Single-residue changes in a minibinder against a bacterial YigZ family protein

The binder covered an exposed strand edge on a bacterial YigZ family protein, together with parts of the neighbouring helices and loops. This surface offered backbone groups for strand pairing and a mixture of charged, aromatic and aliphatic side chains. All structures and effects on binding described here were computed, not measured.

Target sequence: MPYKIPAARHRTELEIKRSVFITTADFSETPEAAREFIHTIRAEMPDANHHVYAYRAGYGSSITEGMSDAGEPSGTSAPPTLSVLRGSDIGDIVLVTTRYFGGTKLGTGGLVRAYTEAAQLCLETLPTELKIAKVELIITLHYRFYDALTRLLPSFDAETKDTDFSENVSVLISLPAIHQEALQASVVELTNGTAVIDSY

Starting binder, 82 residues: QTLRIKLSKEQLAKFPSFLALGKALAKIMEENGVDGQLVAEVNEADVPEDDKEVEIFISYAGNTYFIYYEDGKIYAKKIPKQ

Modelled complex:
């Protein structure tokens, strides 16, 4: 259930036929964070010809991927980059390969190989750490059970993200995926089966 | 199969992100049994510049959807399972 994520921003450089490919990778938990990172890289190298990118954010069935050829010929840069990310054991990652044209054309096949190699080089040396996969649940229960629920949550490393007080109490929590079944069983027992538990 | 809809400025503004919009389009496709694509006509001025450039793959209801903007339209394409 745990998976590797980037531990720090990492940058590598590759030269092919006088073109320079500068690949920068970092942790990105969401598409929004990836977009901010991409803007940062563009600002750092504003005179570069292309800033090709791909990202993989999320966990399991919630994985979101994004990519852009960023002005390179369609299919020559972003798909190879995403393919390298998909073949890696690393999640929550954004990768931007910035190209400075060196005056020698690489052709379609050459571009595919260049962007593949650039991505592979960066990932090969990227520092990583482990992230525990988490799930989010909405627990809806009667007001009288709220305090007991709050006291139960720490035992499952569960964190309250939001609470809505209306006719019933609805609590949005985040917890390690490995604790989901046990937490749900404890909530059912606590509330005599009256709580409603939904995945979020 | 192609489902065509229009999205007004007000409808687009309800979505906090391109990801949220993409999930909503995938949901519409699932609810209507659309196996090919959905094409949402939009005003180019109403689409953020970053959303015009990105192509995203999202998972919804056990299926993968490919979402992107092109020439006044937002496409949601169901990717065949392999």
């Amino acid at each position: 259930m745990p998976y590797k994520i980037p531990a720090a921003r990492h940058r590598t450089e590759l030269e092919i036929k006088r073109s320079v490919f500068i690949t920068t990778a970092d942790f990105s938990e969401t598409p929004e964070a990836a977009r901010e990172f991409i803007h940062t890289i563009r600002a750092e190298m504003p005179d570069a010809n292309h800033h090709v990118y791909a990202y993989r954010a999320g966990y399991g069935s919630s994985i979101t991927e994004g990519m852009s050829d960023a002005g390179e010929p369609s299919g020559t840069s972003a798909p190879p980059t995403l393919s390298v990310l998909r073949g890696s054991d690393i999640g929550d990652i954004v990768l931007v390969t910035t190209r400075y044209f060196g005056g020698t054309k690489l052709g379609t096949g050459g571009l595919v190989r260049a962007y593949t190699e650039a991505a592979q080089l960066c990932l090969e040396t990227l520092p990583t750490e482990l992230k525990i996969a988490k799930v989010e649940l909405i627990i809806t229960l009667h007001y009288r059970f709220y305090d007991a629920l709050t006291r139960l949550l720490p035992s499952f490393d569960a964190e309250t993200k939001d609470t809505d007080f209306s006719e019933n109490v609805s609590v949005l929590i985040s917890l390690p995926a490995i604790h989901q079944e046990a937490l749900q069983a404890s909530v059912v027992e606590l509330t005599n089966g009256t709580a409603v538990i939904d995945s979020y | 199969q192609t489902l065509r809809i229009k999205l007004s400025k007000e409808q687009l503004a309800k979505f906090p992100s391109f990801l949220a919009l993409g999930k909503a389009l995938a949901k519409i496709m699932e609810e209507n049994g659309v196996d090919g694509q959905l094409v949402a006509e939009v005003n180019e001025a109403d689409v953020p510049e970053d959303d015009k450039e990105v192509e995203i793959f999202i998972s919804y209801a056990g299926n993968t959807y490919f979402i992107y903007y092109e020439d006044g339209k937002i496409y949601a394409k169901k990717i065949p399972k392999q």

In the starting model, binder Glu55 and Phe57, in the third strand, paired through their backbones with target Met67 and Glu65. Asp50, Asp51 and Glu53, in the binder's third helix, faced target Arg35 and Arg42. Each mutant was made from and compared with the reference, the best design up to that point.

D50E, in the binder's third helix, decreased predicted affinity. Asp50 had rested against target Arg35, forming a salt bridge with it and a hydrogen bond with target His39. The mutant could not be placed reliably on the target. Because glutamate keeps the charge, its extra length was the likely difficulty in this setting.

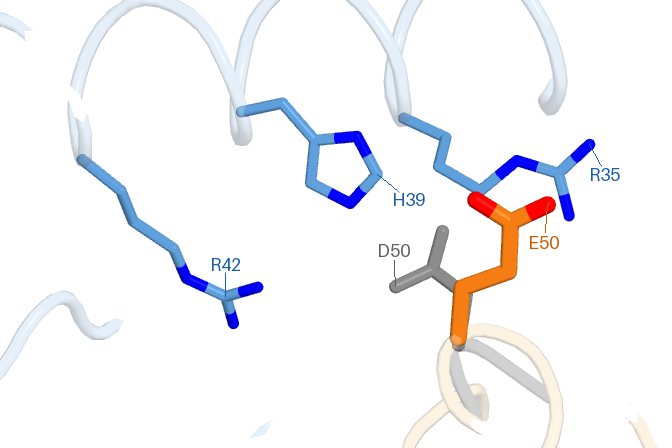
D50E overlaid on the reference pose, with the old side chain in gray, the new one in orange and target Arg35, His39 and Arg42 in blue. Each close-up shows one of several predicted models, with close polar atoms joined by dashes; a bond that most other predictions lack is treated as absent in the text.

E53K, in the same helix, made the modelled interaction much weaker. Binder Glu53 had formed a salt bridge with target Arg42, and no dependable complex emerged with lysine. Reversing the charge probably turned an attraction that this design relied on into a repulsion.

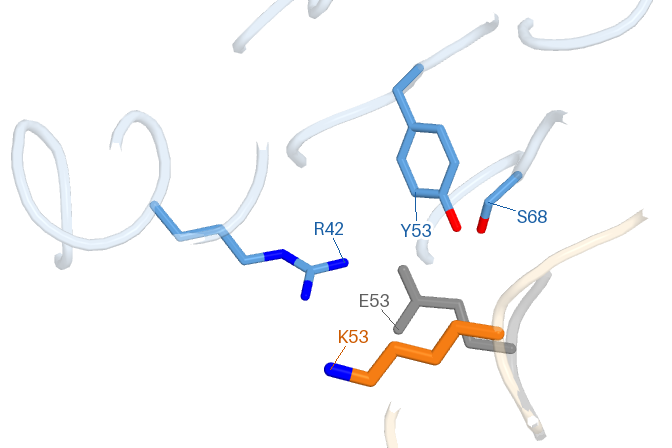
E53K overlaid on the reference pose, near target Arg42, Tyr53 and Ser68.

V54L, in the loop before the binder's third strand, left predicted affinity essentially unchanged. Leucine lay against target Tyr53 as valine had, while binder Phe57 lost its packing against target Met67. A larger aliphatic group apparently added little, and valine was retained.

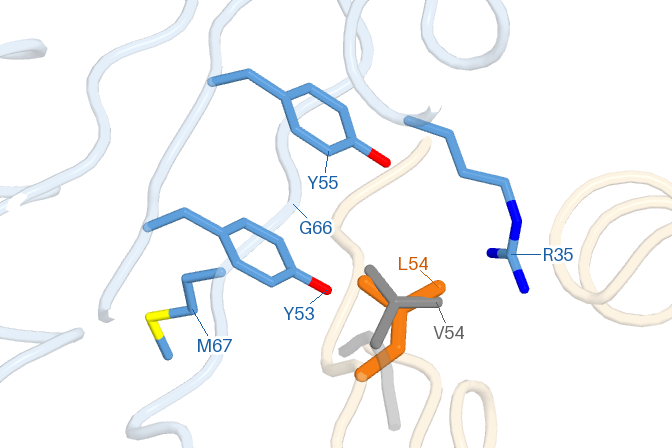
V54L with target Arg35, Tyr53, Tyr55, Gly66 and Met67.

F57W, in the third strand, was predicted to be very harmful. Besides pairing with the target backbone, binder Phe57 had nestled against target Glu65, Met67 and Leu82. The mutant had no well-defined binding position, which suggested that the bulkier indole did not fit this space.

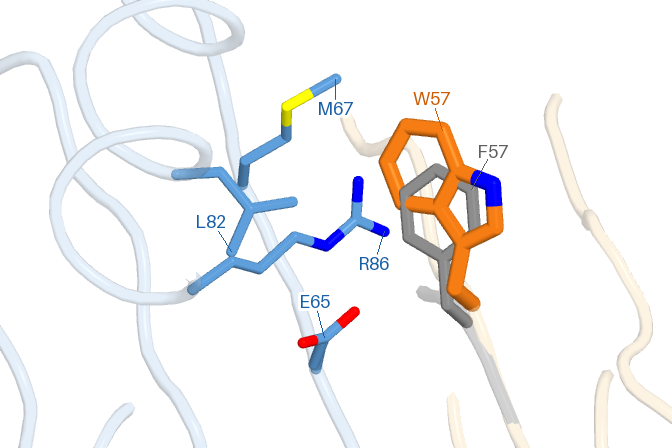
F57W with target Glu65, Met67, Leu82 and Arg86.

With F57A, predicted affinity decreased sharply, and the binder's placement was again uncertain. Alanine can make the same backbone hydrogen bonds but cannot fill the space of the ring beside target Leu82. Taken with the tryptophan mutant, this implied a need for a hydrophobic group close to phenylalanine in size.

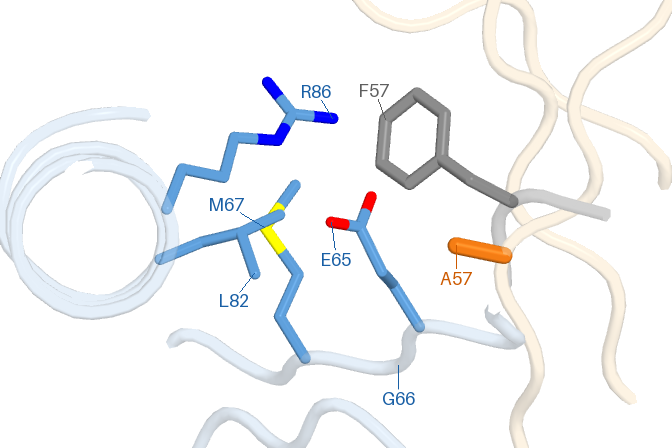
F57A with target Glu65, Gly66, Met67, Leu82 and Arg86.

The modelled interaction became much weaker with D50N, and no reliable complex was obtained. Asparagine is about the size of aspartate and can still form hydrogen bonds, but it cannot make the salt bridge to target Arg35. Since glutamate had cost less, charge appeared to matter more than length at binder position 50.

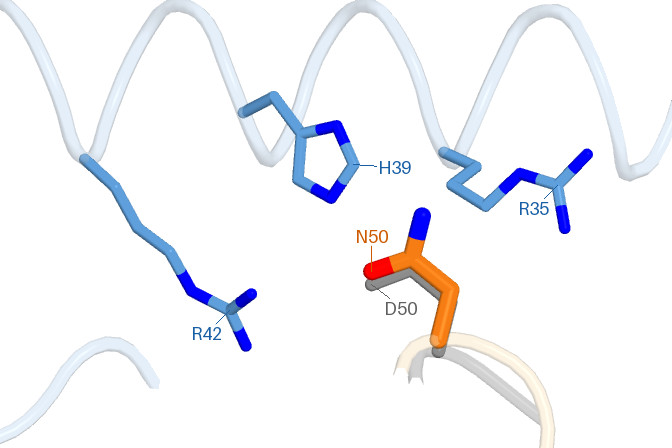
D50N overlaid on the reference pose, near target Arg35, His39 and Arg42.

V54E greatly increased predicted affinity. Where valine had only leaned on target Tyr53, glutamate kept that contact and added hydrogen bonds to target Tyr53 and Tyr55 and a salt bridge to target Arg35. Binder Phe57 lost its packing against target Met67, as it had with leucine. Tyrosine hydroxyls and an arginine are natural partners for a carboxylate, so the gain probably came from engaging polar groups that valine and leucine could not. This mutant became the reference.

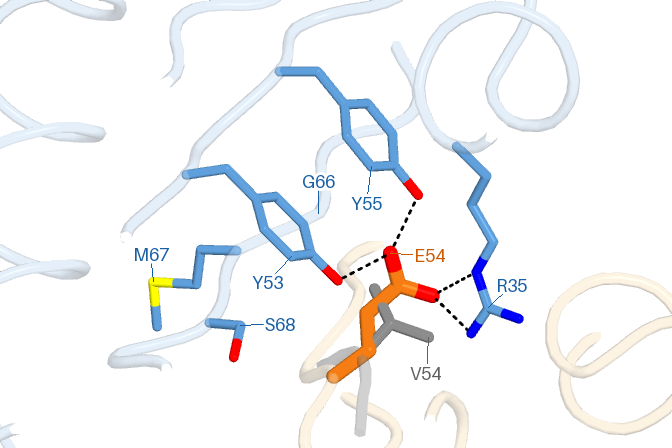
V54E with target Arg35, Tyr53, Tyr55 and Gly66 to Ser68.

I56V, in the third strand, was predicted to be harmful. Binder Ile56 had only grazed target Tyr55, Glu65 and Gly66, and valine made similarly marginal contact with these and with target Thr64. Elsewhere, the salt bridge from binder Glu53 to target Arg42 disappeared. The local contacts did not clearly explain the result, and isoleucine was kept.

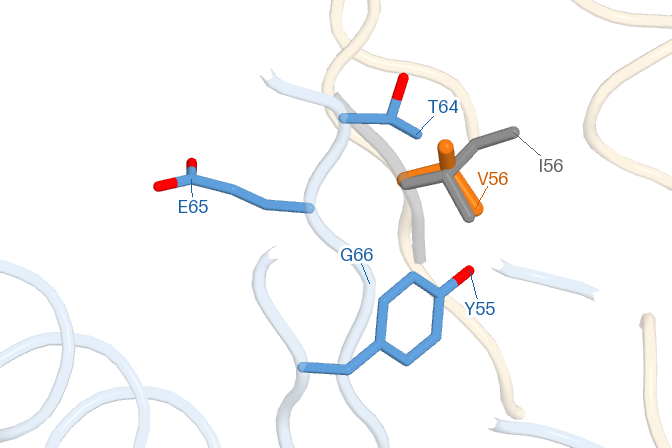
I56V with target Tyr55, Thr64, Glu65 and Gly66.

A large decrease in predicted affinity followed E54I, which left the binder without a trustworthy position on the target. Isoleucine could supply neither the hydrogen bonds to target Tyr53 and Tyr55 nor the salt bridge to target Arg35. This supported the inference that the advantage of Glu54 lay in its carboxylate.

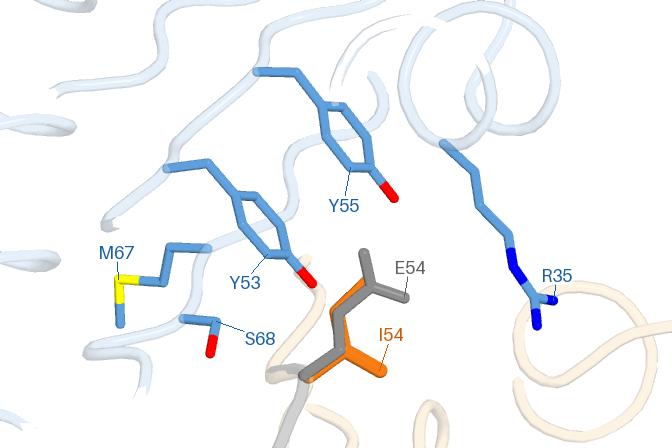
E54I with target Arg35, Tyr53, Tyr55, Met67 and Ser68.

I79L, in a loop near the binder's C terminus, was predicted to be harmless. Neither side chain made persistent contact with the target, so the exchange of similar residues presumably had little to act on. It was not carried forward.

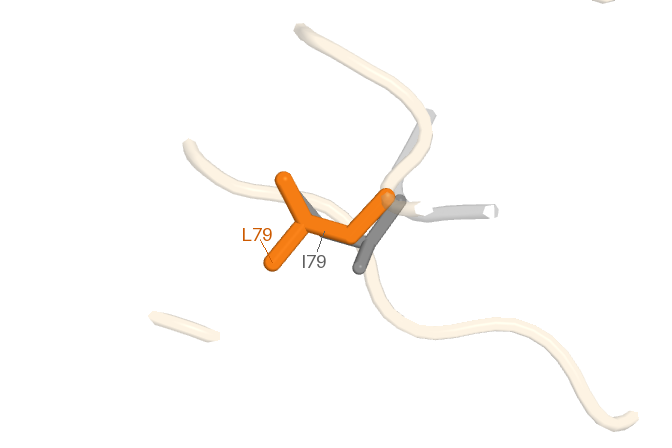
I79L, with no target residue close enough to be drawn.

D50E, now made alongside Glu54, had no appreciable effect on predicted affinity. In this reference, binder Asp50 formed a hydrogen bond with target His39 and a salt bridge with target Arg42. Glutamate kept both, lay against target Arg35 and His39 and added a salt bridge to Arg35, while binder Glu53 lost its bridge to Arg42. The gains and the loss may have cancelled, and anchoring by Glu54 may explain why the longer side chain was now tolerated. Aspartate stayed in the reference.

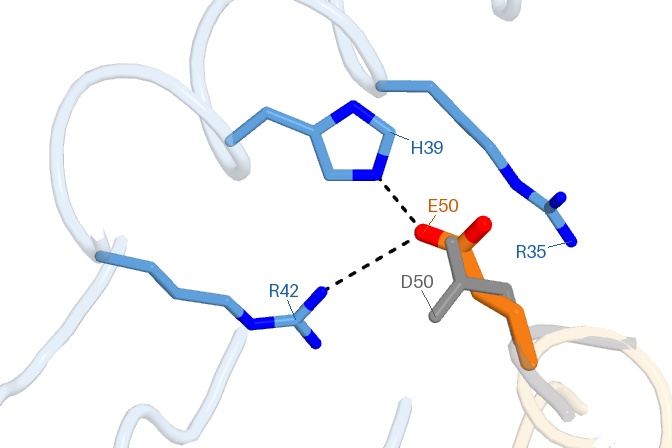
D50E with target Arg35, His39 and Arg42.

S59Q, further along the third strand, made the modelled interaction stronger. Binder Ser59 had formed a hydrogen bond to the backbone of target Ser61, whereas glutamine lay across target Ser61 and Ser62. Broader contact from the longer side chain seemed to outweigh the lost bond, and the change joined V54E in the reference.

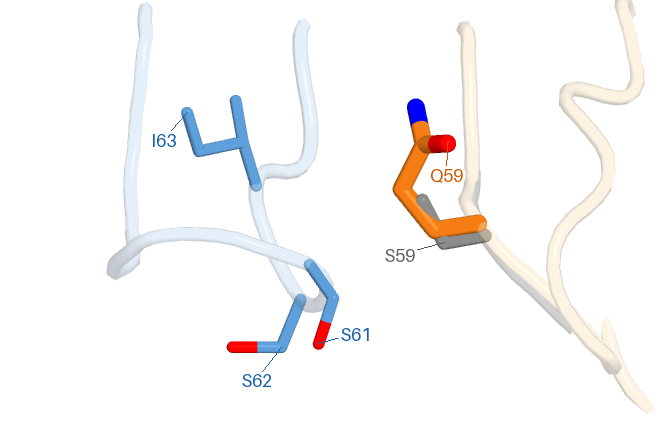
S59Q with target Ser61, Ser62 and Ile63.

Predicted affinity increased with L19A, in the binder's second helix. Alanine still touched target Pro31, as leucine had, and binder Pro16 and Ser17 now met target Glu32, with Ser17 forming a hydrogen bond to it. The smaller side chain may have let this loop settle closer to the target. The gain came despite losses elsewhere: binder Asp50 gave up its hydrogen bond to target His39, binder Glu53 its salt bridge to target Arg42, and binder Glu54 its packing against target Tyr55. The mutant became the reference.

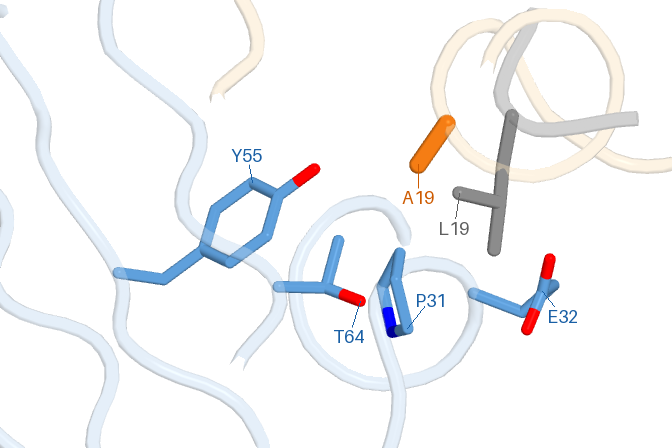
L19A with target Pro31, Glu32, Tyr55 and Thr64.

When D50E was made in this reference, the modelled interaction was about as strong as before. Glutamate preserved the salt bridge from binder position 50 to target Arg42 and again reached target Arg35 and His39, adding a salt bridge and a hydrogen bond, respectively. Binder Lys23 lost its hydrogen bond to target Thor64. The richer local contacts brought no net predicted benefit, and Asp50 remained.

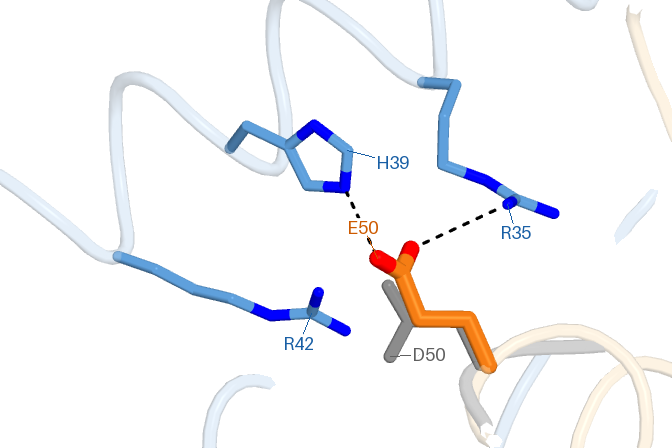
D50E beside target Arg35, His39 and Arg42.

P16K, in the loop before the second helix, was predicted to be neutral. Lysine rested against target Glu32 as proline had, but formed no salt bridge despite the opposite charges. Binder Asp50 regained its hydrogen bond to target His39, while binder Lys23 lost both its hydrogen bond and its packing with target Thor64. Proline was retained.

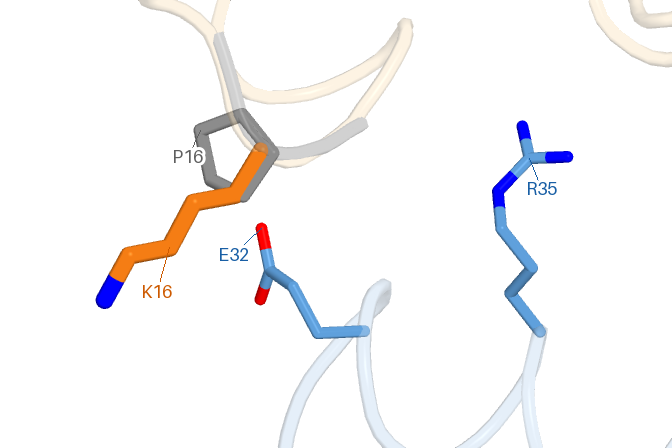
P16K with target Glu32 and Arg35.

E53K, repeated in the current reference, left predicted affinity about the same. Binder Glu53 no longer had a salt bridge to target Arg42, and its backbone hydrogen bond to target Ser68 survived with lysine, although binder Glu54 lost its hydrogen bond to target Tyr55. The contrast with the starting design suggested that the charge at position 53 mattered when the interface depended on its pairing with Arg42. The change was not adopted.

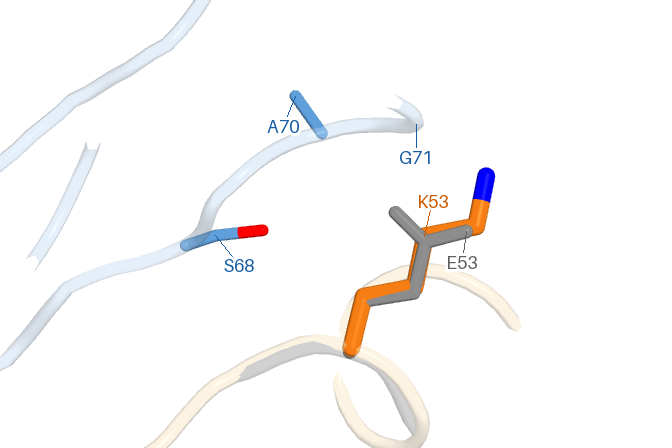
E53K with target Ser68, Ala70 and Gly71.

E54K greatly weakened the modelled interaction. In this reference, binder Glu54 lay against target Tyr53 and formed hydrogen bonds with target Tyr53 and Tyr55, whereas the mutant could not be positioned with confidence. The charged amine of lysine cannot accept hydrogen bonds from the tyrosines and was probably also repelled by nearby target Arg35.

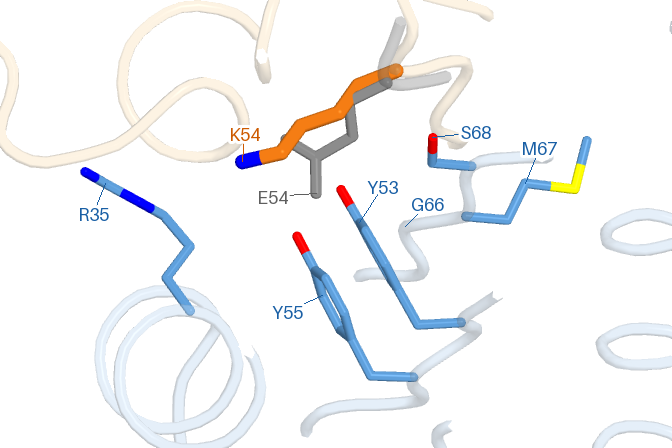
E54K overlaid on the reference pose, near target Arg35, Tyr53, Tyr55 and Gly66 to Ser68.

E53D was predicted to be harmless. The backbone hydrogen bond to target Ser68 persisted, and binder Lys23 lost its hydrogen bond to target Thor64. As with lysine, the side chain at position 53 seemed to matter little in this reference, which stayed as it was.

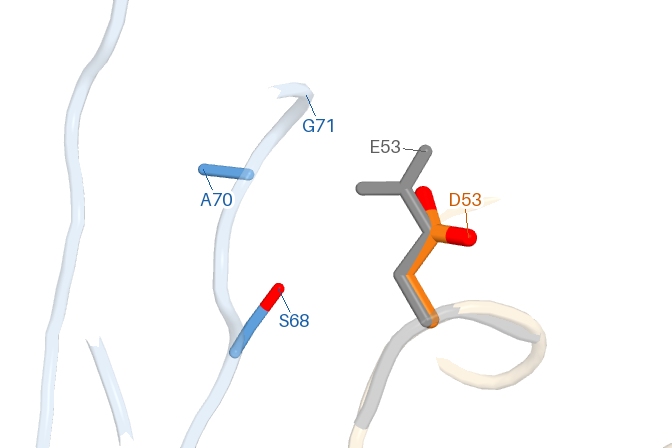
E53D with target Ser68, Ala70 and Gly71.

The best design overall carried V54E, S59Q and L19A. Its interface was modelled with confidence, and its predicted affinity was far higher than that of the starting binder.

Final binder: QTLRIKLSKEQLAKFPSFAALGKALAKIMEENGVDGQLVAEVNEADVPEDDKEEEIFIQYAGNTYFIYYEDGKIYAKKIPKQ

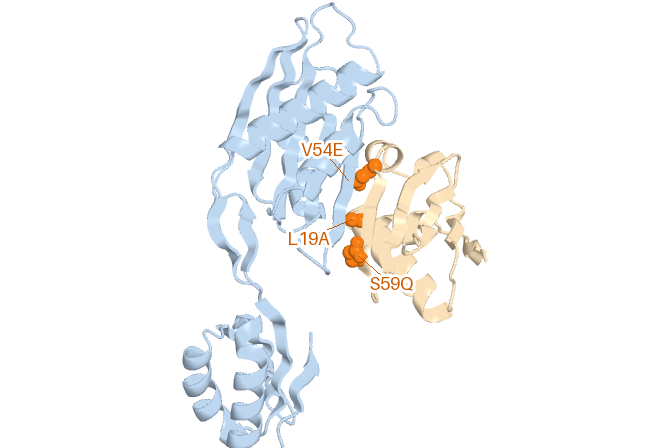
The whole final complex, with the target in pale blue, the binder in pale orange and the side chains changed by L19A, V54E and S59Q as orange spheres.

Against this target, the predictions favored a binder strand paired along the exposed edge, with binder Glu55, Phe57 and Gln59 bonded backbone to backbone with target Met67, Glu65 and Ile63. The clearest side-chain preferences were glutamate at position 54, bonding with target Tyr53 and Tyr55, and phenylalanine at 57, beside target Leu82. Isoleucine was preferred to valine at 56, glutamine to serine at 59, and alanine to leucine at 19, next to target Pro31. An acidic residue at 50 suited the target patch of Arg35, His39 and Arg42, with either acid serving once Glu54 was present. Binder positions 16 and 79 tolerated the changes tried. The predictions argued against aliphatic or positive residues at 54, a much smaller or larger side chain at 57, loss of the charge at 50, and a positive residue at 53 while that position was paired with target Arg42.